# Redesigning a nanobody against a bacterial acylphosphatase

The target, a bacterial acylphosphatase: MITRFRLHIQGKVQGVFYRKSAQIHALSLNLKGWVRNLPDGSVEAEIEGDPEACQAMIQWCRQGPPMAQIRDVAVEEIPVCGDTQFIVRK

The starting nanobody, numbered sequentially along its chain: EVQLQASGGGLVQAGGSLRLSCAASGRTFSILMIAWFRQAPGKEREFVTAIDWLGGSTSYTDSVKGRFTISRDNAKNTVYLEMNSLKPEDTAVYYCATARRWSFDEVRSGSLKYYWGQGTQVTVSS

The two are predicted to dock like this:
């Protein structure tokens, strides 16, 4: 079974290696999708894969890398898309 | 469509305890959170507590901290609200709700589109 989620991560999350760290972690969980910075200083991601792996990734996103300060993470289940990679997107 | 059913209400004396249940059924997206709200007569529905289904993180309104405990049983698709040290001010219809998109900030601010269950009456006598 494959699930997909959209994440919106707010806090001190840009300029702290969030996107690269997220990519590394998602790949370790065999997840597909993408992560990007938004103009308002937040981070947006979509993650796709096994439901338990998605759950682990969402919990990681609430922590982030050491220099990040996470204020809030919004989570939404969305339709599966069929991504084959996990990329950092502009 | 998701259906939520709150149950376990009743009449109890001040200082007493009750356990409410919220069972989810019907067609669903994955349930990512369950929140409890309450509505006293003549008042607007207010946030009580919520649980993050994934990690089990919780949030409580200040007036219930230390007295109420929210928990989950993922196998039964059910959330519980243990209410201890009940006060007459806790008298209300209690509702459970879920949302397709959520965060703890959004739950507290009331900015979510909720799917509501039927309520269960809790009455605390002095």
């Amino acid at each position: 079974m494959i699930t997909r989620f959209r994440l919106h991560i707010q806090g001190k999350v840009q300029g702290v290696f969030y996107r690269k760290s997220a990519q590394i972690h998602a790949l370790s969980l065999n997840l597909k999708g993408w992560v990007r910075n938004l103009p308002d200083g937040s981070v947006e991601a979509e993650i796709e894969g096994d439901p338990e792996a998605c759950q682990a990734m969402i919990q990681w996103c609430r922590q982030g890398p050491p220099m990040a300060q996470i204020r809030d993470v919004a989570v939404e289940e969305i339709p599966v898309c069929g991504d084959t990679q996990f990329i950092v997107r502009k | 469509e998701v259906q939520l059913q709150a149950s376990g209400g009743g009449l109890v004396q001040a200082g007493g305890s009750l356990r409410l249940s919220c069972a989810a059924s019907g067609r669903t997206f994955s349930i990512l959170m369950i929140a409890w709200f309450r509505q006293a007569p003549g008042k607007e529905r207010e946030f009580v507590t919520a649980i993050d289904w994934l990690g089990g993180s919780t949030s409580y309104t200040d007036s219930v901290k230390g007295r109420f405990t929210i928990s989950r049983d993922n196998a039964k698709n059910t959330v519980y609200l243990e209410m201890n040290s009940l006060k007459p001010e806790d008298t209300a219809v209690y509702y459970c709700a879920t949302a397709r998109r959520w965060s703890f900030d959004e739950v507290r601010s009331g900015s979510l589109k909720y799917y509501w269950g039927q309520g269960t009456q809790v009455t605390v006598s002095s």

Every structure and binding change described here was predicted by computation, and none was observed experimentally.

1. The R101K variant brought no predicted gain or loss. In the binder's CDR3, lysine lay against the target's Glu76 as arginine had, so either long, positive side chain seemed to suit this acidic neighbor. Contacts came and went elsewhere, and the starting design remained the running best.

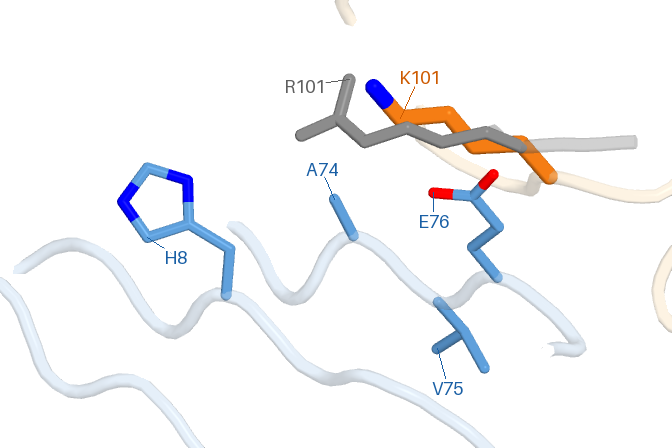
R101K beside the target's Ala74, Val75 and Glu76, with the old side chain in gray, the new one in orange and target residues in blue. Dashes in these pictures mark polar contacts in a single prediction; a bond that most other predictions lack is treated as absent in the text.

2. Per the model, F104W greatly boosted affinity, and it became the running best. Both rings only grazed the target's Asp72, but the binder's neighboring Asp105 gained a backbone hydrogen bond to that residue. Direct contact hardly explained the gain; the larger ring may have steadied CDR3.

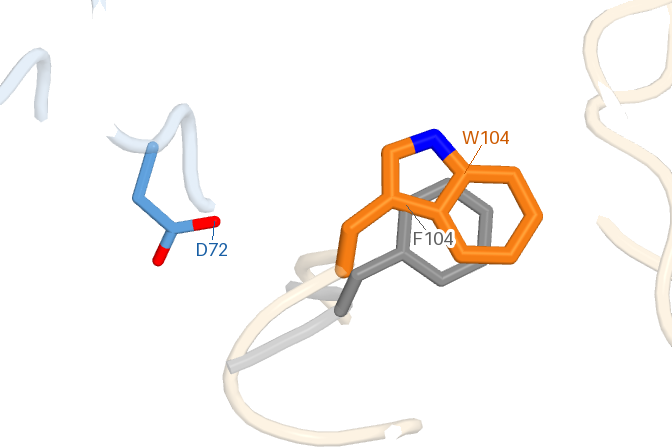
F104W near the target's Asp72.

3. In the S103N variant, predicted recognition was far poorer. The binder's Ser103 had hydrogen-bonded to the target's Asp72 and nestled against Ala74, whereas the asparagine variant could not be placed reliably. The site may have had little room for a larger side chain, and serine stayed.

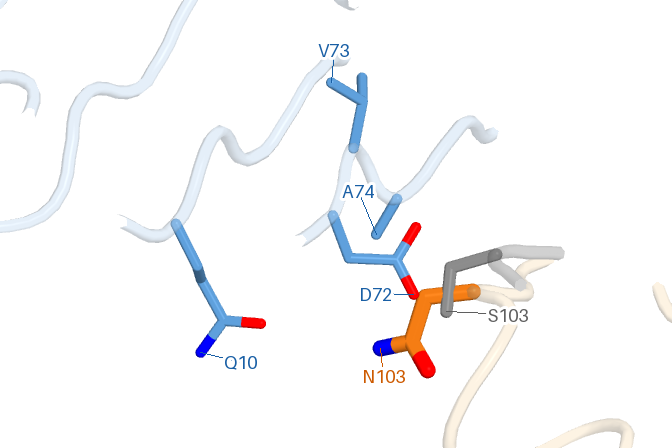
S103N with the target's Gln10, Asp72, Val73 and Ala74.

4. With R100L+D105I present, the binder's modelled hold loosened, and the pair was dropped. Position 100 only brushed the target's Val75 to Glu77, before and after. Ile105 still touched the target's Asp72 and removed an acid-to-acid pairing, but the backbone hydrogen bond there was lost. Neither change could be blamed separately.

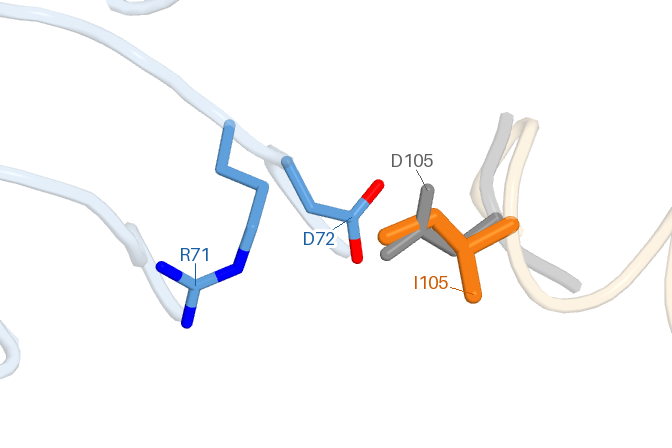
D105I beside the target's Arg71 and Asp72.

5. When D52S was made, predicted recognition deteriorated. In CDR2, Asp52 had formed a salt bridge with Arg62 on the target's helix, while the short, neutral serine found no lasting partner. Losing that charge pair probably contributed, along with the loss of the binder's Asp105 backbone bond to the target's Asp72. Aspartate was retained.

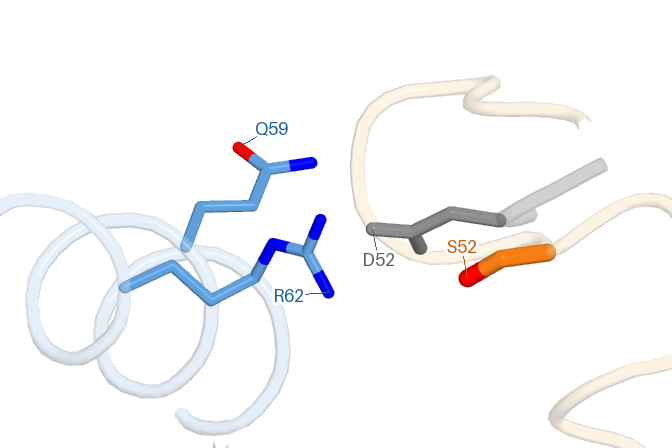
D52S near the target's Gln59 and Arg62.

6. From what the model said, L54I+G55D+D105R enhanced binding, and it became the running best. Ile54 kept leucine's contact with the target's Gln55 and added Ile58, while Asp55 made a salt bridge with the target's Arg62. Arg105 removed the like-charge pairing with the target's Asp72, but lost the backbone bond and sat near the target's positive Arg71. The binder's CDR1 also gained contacts, Arg27 with the target's Glu77 and Phe29 with Thr3 and Pro51. The credit belonged to the set.

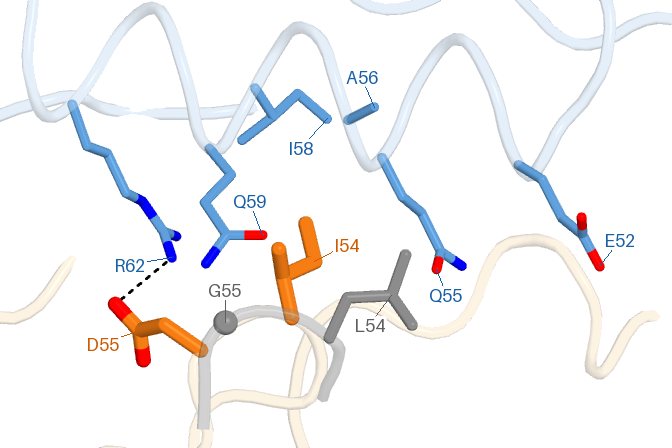
L54I+G55D by the target's Gln55, Ile58, Gln59 and Arg62.

7. The R27H+R101Y+W102L variant was predicted to bind far worse and was discarded. The binder's Arg27 and Arg101 had formed salt bridges with the target's Glu77 and Glu76, respectively, and Trp102 had paired backbones with its Val75. No dependable complex emerged. Removing positive charge opposite the glutamates was a plausible cause, though losing the aromatic ring could also have mattered.

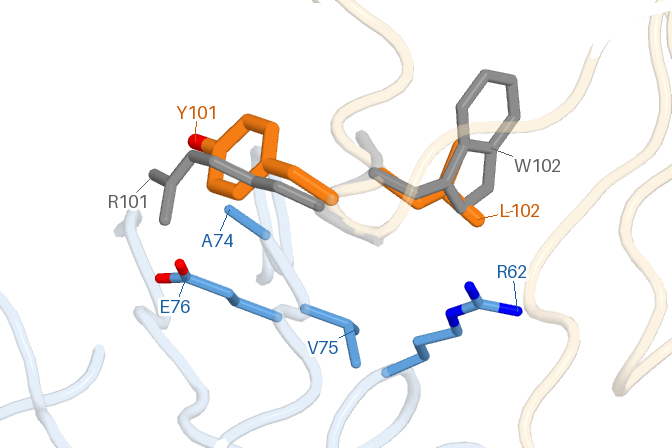
R101Y+W102L with the target's Arg62, Ala74, Val75 and Glu76.

8. According to the model, I54S+W102F raised affinity, and both changes entered the running best. Ser54 touched the target's Ile58 and Gln59 and hydrogen-bonded to Arg62, which isoleucine's side chain could not do. Phe102 preserved the backbone pairing with the target's Val75. The binder's Asp55 traded its salt bridge for contact with the target's Gln59, and new backbone bonds joined the binder's Ile31 and Arg105 to the target's Gln55 and Asp72, respectively. Neither change was tested alone.

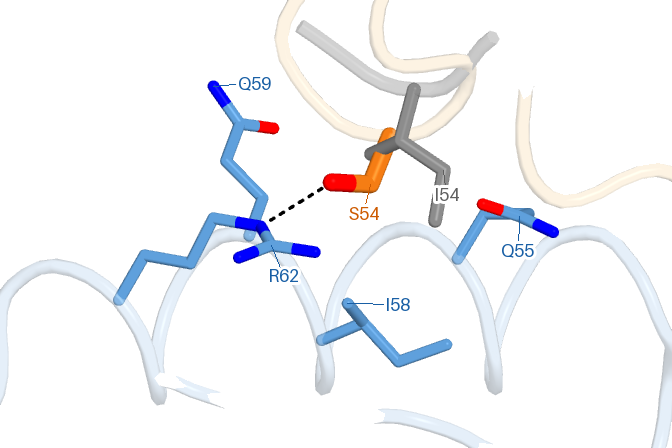
I54S among the target's Gln55, Ile58, Gln59 and Arg62.

9. In the W53Q variant, predicted recognition was intact but no better, so tryptophan stayed. Both side chains merely skimmed the target's Gln55. That so different a residue served about equally well suggested this CDR2 position contributed little.

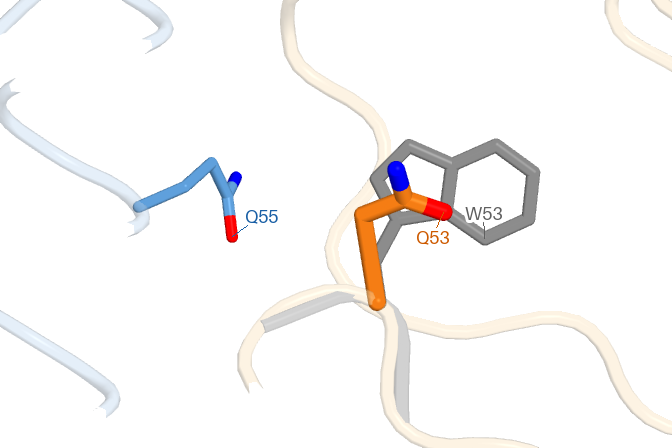
W53Q near the target's Gln55.

10. With D55G in place, the binder's computed grip slackened, and aspartate was kept. Asp55 had rested against the target's Gln59, which glycine scarcely reached. CDR1 contacts shifted too: the binder's Arg27 lost the target's Glu77, and Phe29 lost Met1 and Thr3, although Ser30 gained contacts. Even without its salt bridge, Asp55 apparently helped seat the binder.

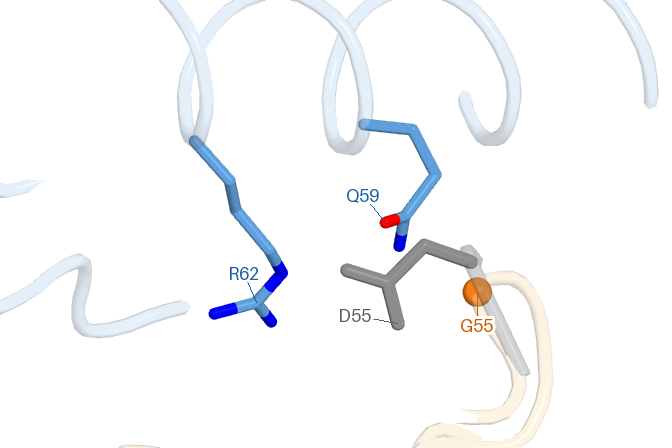
D55G beside the target's Gln59 and Arg62.

11. Once S54P+F102Y+R105A was introduced, modelled recognition declined, and the set was dropped. Pro54 touched the target's Gln55 and Ile58 but gave up serine's hydrogen bond to Arg62, and Ala105 lost arginine's hydrogen bond to the target's Gln10. Tyr102 kept its backbone pairing and hydrogen-bonded to the target's Arg62, with which the binder's Asp55 also regained a salt bridge. Those additions apparently did not offset the losses.

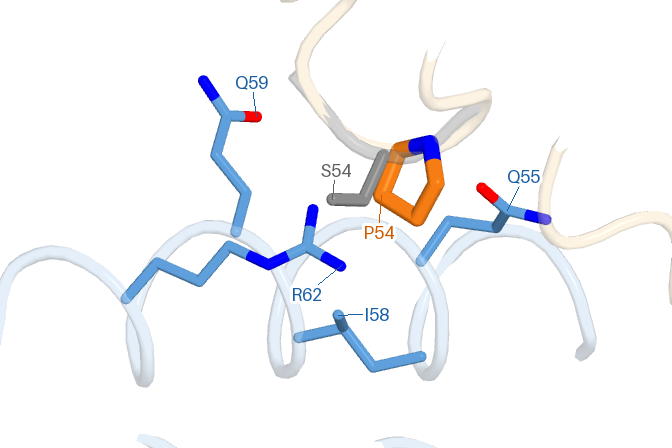
S54P with the target's Gln55, Ile58, Gln59 and Arg62.

12. The model indicated that I31T sharply diminished binding, so isoleucine stayed. This CDR1 residue's backbone bond to the target's Gln55 vanished, as did the target Glu77's salt bridge with the binder's Arg27 and its backbone pairing with Arg100. Since Ile31 had bonded through its backbone, its side chain may have served to shape the loop, a job the smaller, polar threonine perhaps did poorly.

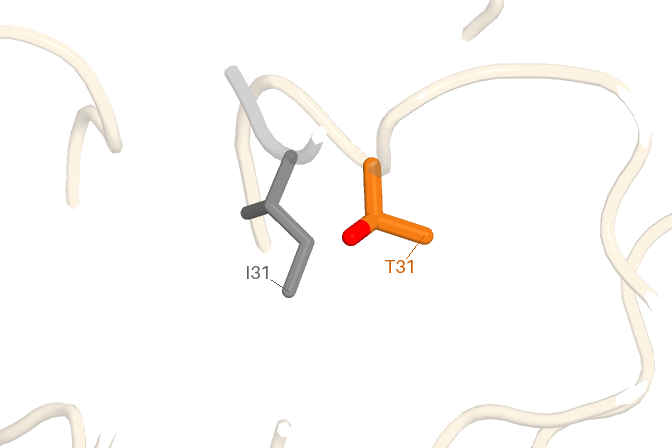
I31T, with no target residue close enough to be drawn.

13. The F102D variant was another drop, with far weaker predicted binding and no trustworthy placement on the target. Tryptophan, phenylalanine and tyrosine had all supported backbone pairing with the target's Val75. A small, charged side chain probably suited that hydrophobic neighbor poorly, or failed to hold CDR3 in shape.

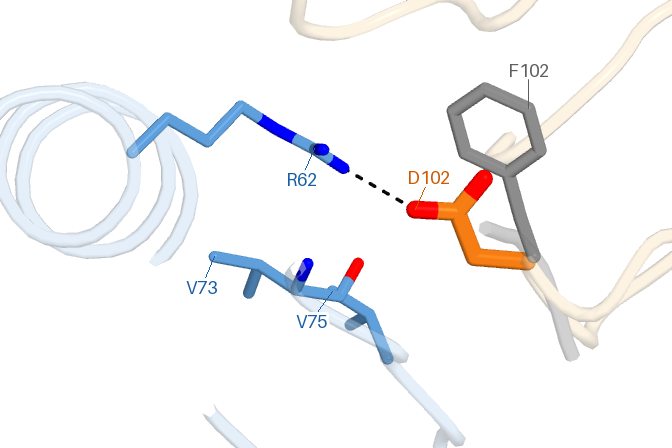
F102D near the target's Arg62, Val73 and Val75.

14. Per the model, L32Y+D52N lowered affinity greatly, and it was set aside. The binder's Leu32 had sat against the target's hydrophobic Phe5 and Val75, and Asp52 had paired with its Arg62. The variant's binding position was too uncertain to interpret. Tyrosine may have crowded the patch, and asparagine lacked the charge for a salt bridge, but their effects could not be separated.

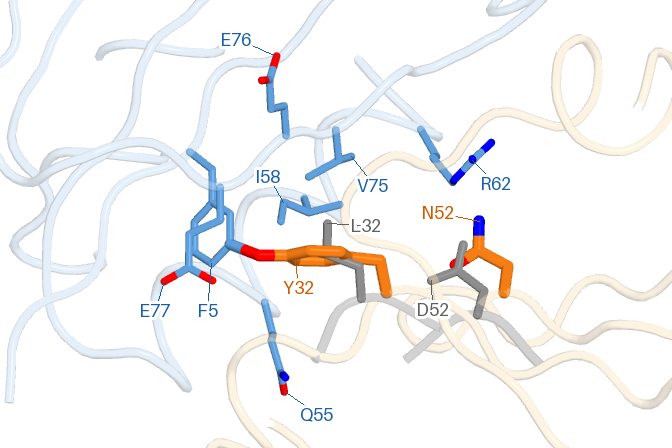
L32Y+D52N with the target's Phe5, Ile58, Arg62 and Val75.

15. In the D55G+R105E variant, predicted recognition was poorer, and neither change was kept. Glu105 formed a salt bridge with the target's Arg71 and retained the backbone bond to Asp72, but lost the Gln10 bond and put like charge beside Asp72. Gly55 brought the same CDR1 shifts as before. D55G alone had already been a predicted loss, so glutamate could only be said not to have rescued it.

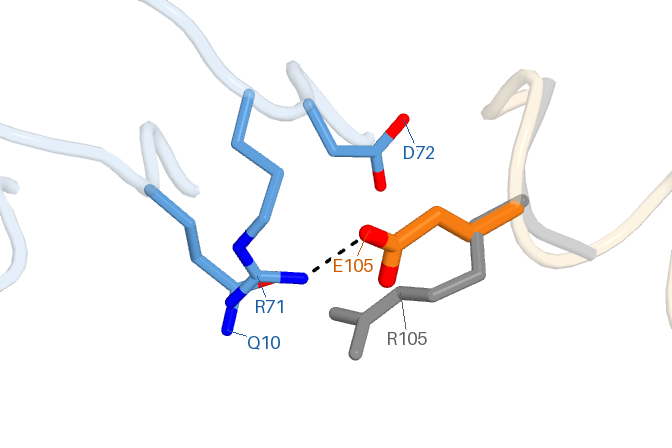
R105E beside the target's Gln10, Arg71 and Asp72.

16. With I31F present, the binder's predicted hold loosened greatly, and isoleucine was again retained. The backbone bond to the target's Gln55 survived, but the binder's Phe29 lost the target's Thr3, and Ser30 lost its hydrogen bond to the target's Glu77. Together with the threonine result, this suggested that CDR1 depended on isoleucine's particular size and shape.

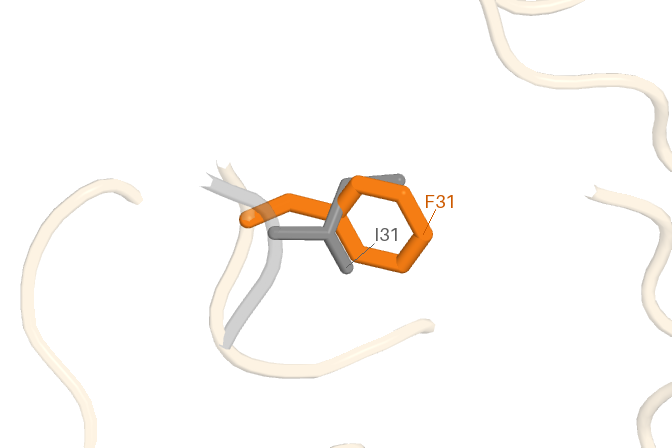
I31F, with no target residue near enough to appear.

17. When S103R+W104F was made, computed recognition deteriorated severely, and the pair was rejected. Arg103 formed a salt bridge with the target's Asp72 and still touched Ala74, but Phe104 had no stable contact, and the binder's Arg105 lost its backbone bond to that aspartate. The variant undid the favorable F104W change, so the loss could not be pinned on arginine.

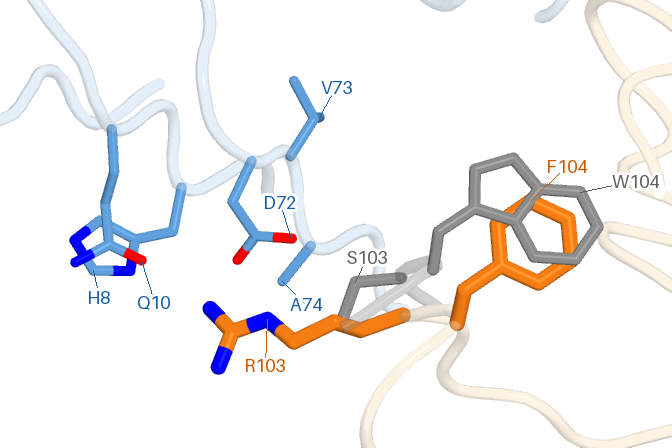
S103R+W104F with the target's Gln10, Asp72, Val73 and Ala74.

The best design overall came from variant 8. It carried L54S+G55D+W102F+F104W+D105R relative to the start and was predicted to bind far better, with a confidently modelled interface.

Its sequence: EVQLQASGGGLVQAGGSLRLSCAASGRTFSILMIAWFRQAPGKEREFVTAIDWSDGSTSYTDSVKGRFTISRDNAKNTVYLEMNSLKPEDTAVYYCATARRFSWREVRSGSLKYYWGQGTQVTVSS

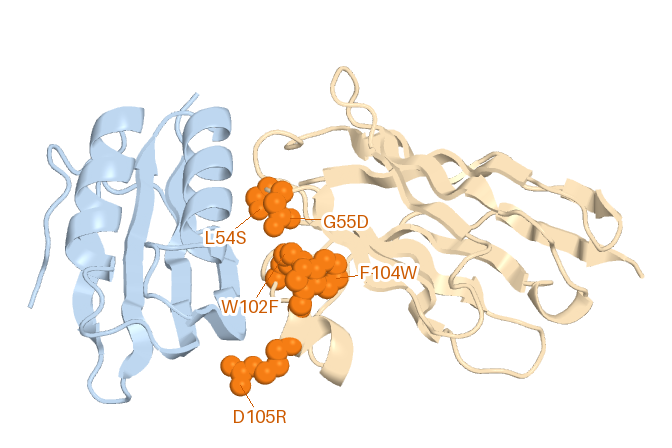
The final complex, with the target in pale blue, the binder in pale orange and side chains that differ from the start as orange spheres.

The predictions favored a binder that paired backbones with the target's strand from Asp72 to Glu77 while also holding its helix. Along the strand, that meant an aromatic residue at binder position 102, opposite Val75, and a small hydrogen-bonding serine at 103, facing Asp72. Tryptophan at 104 helped despite little direct contact. Positive side chains at binder positions 27 and 101 complemented the target's Glu77 and Glu76, and the binder's Arg105 reached the target's Gln10, though its own contribution was never isolated.

On the helix, the target's Arg62 favored an acid at binder position 52 and accepted a hydrogen bond from the binder's Ser54, while aspartate outperformed glycine at 55. In CDR1, the favored design kept Ile31, with Leu32 covering the target's Phe5 and Val75 and Phe29 against its Met1, Thr3 and Pro51.

The predictions argued against removing the charge at binder position 52, putting an acid at 102, enlarging Ser103, or replacing Ile31 with a polar or bulkier residue. A new salt bridge was no guarantee of a predicted gain, and side chains with little target contact could matter greatly, probably by shaping the loops.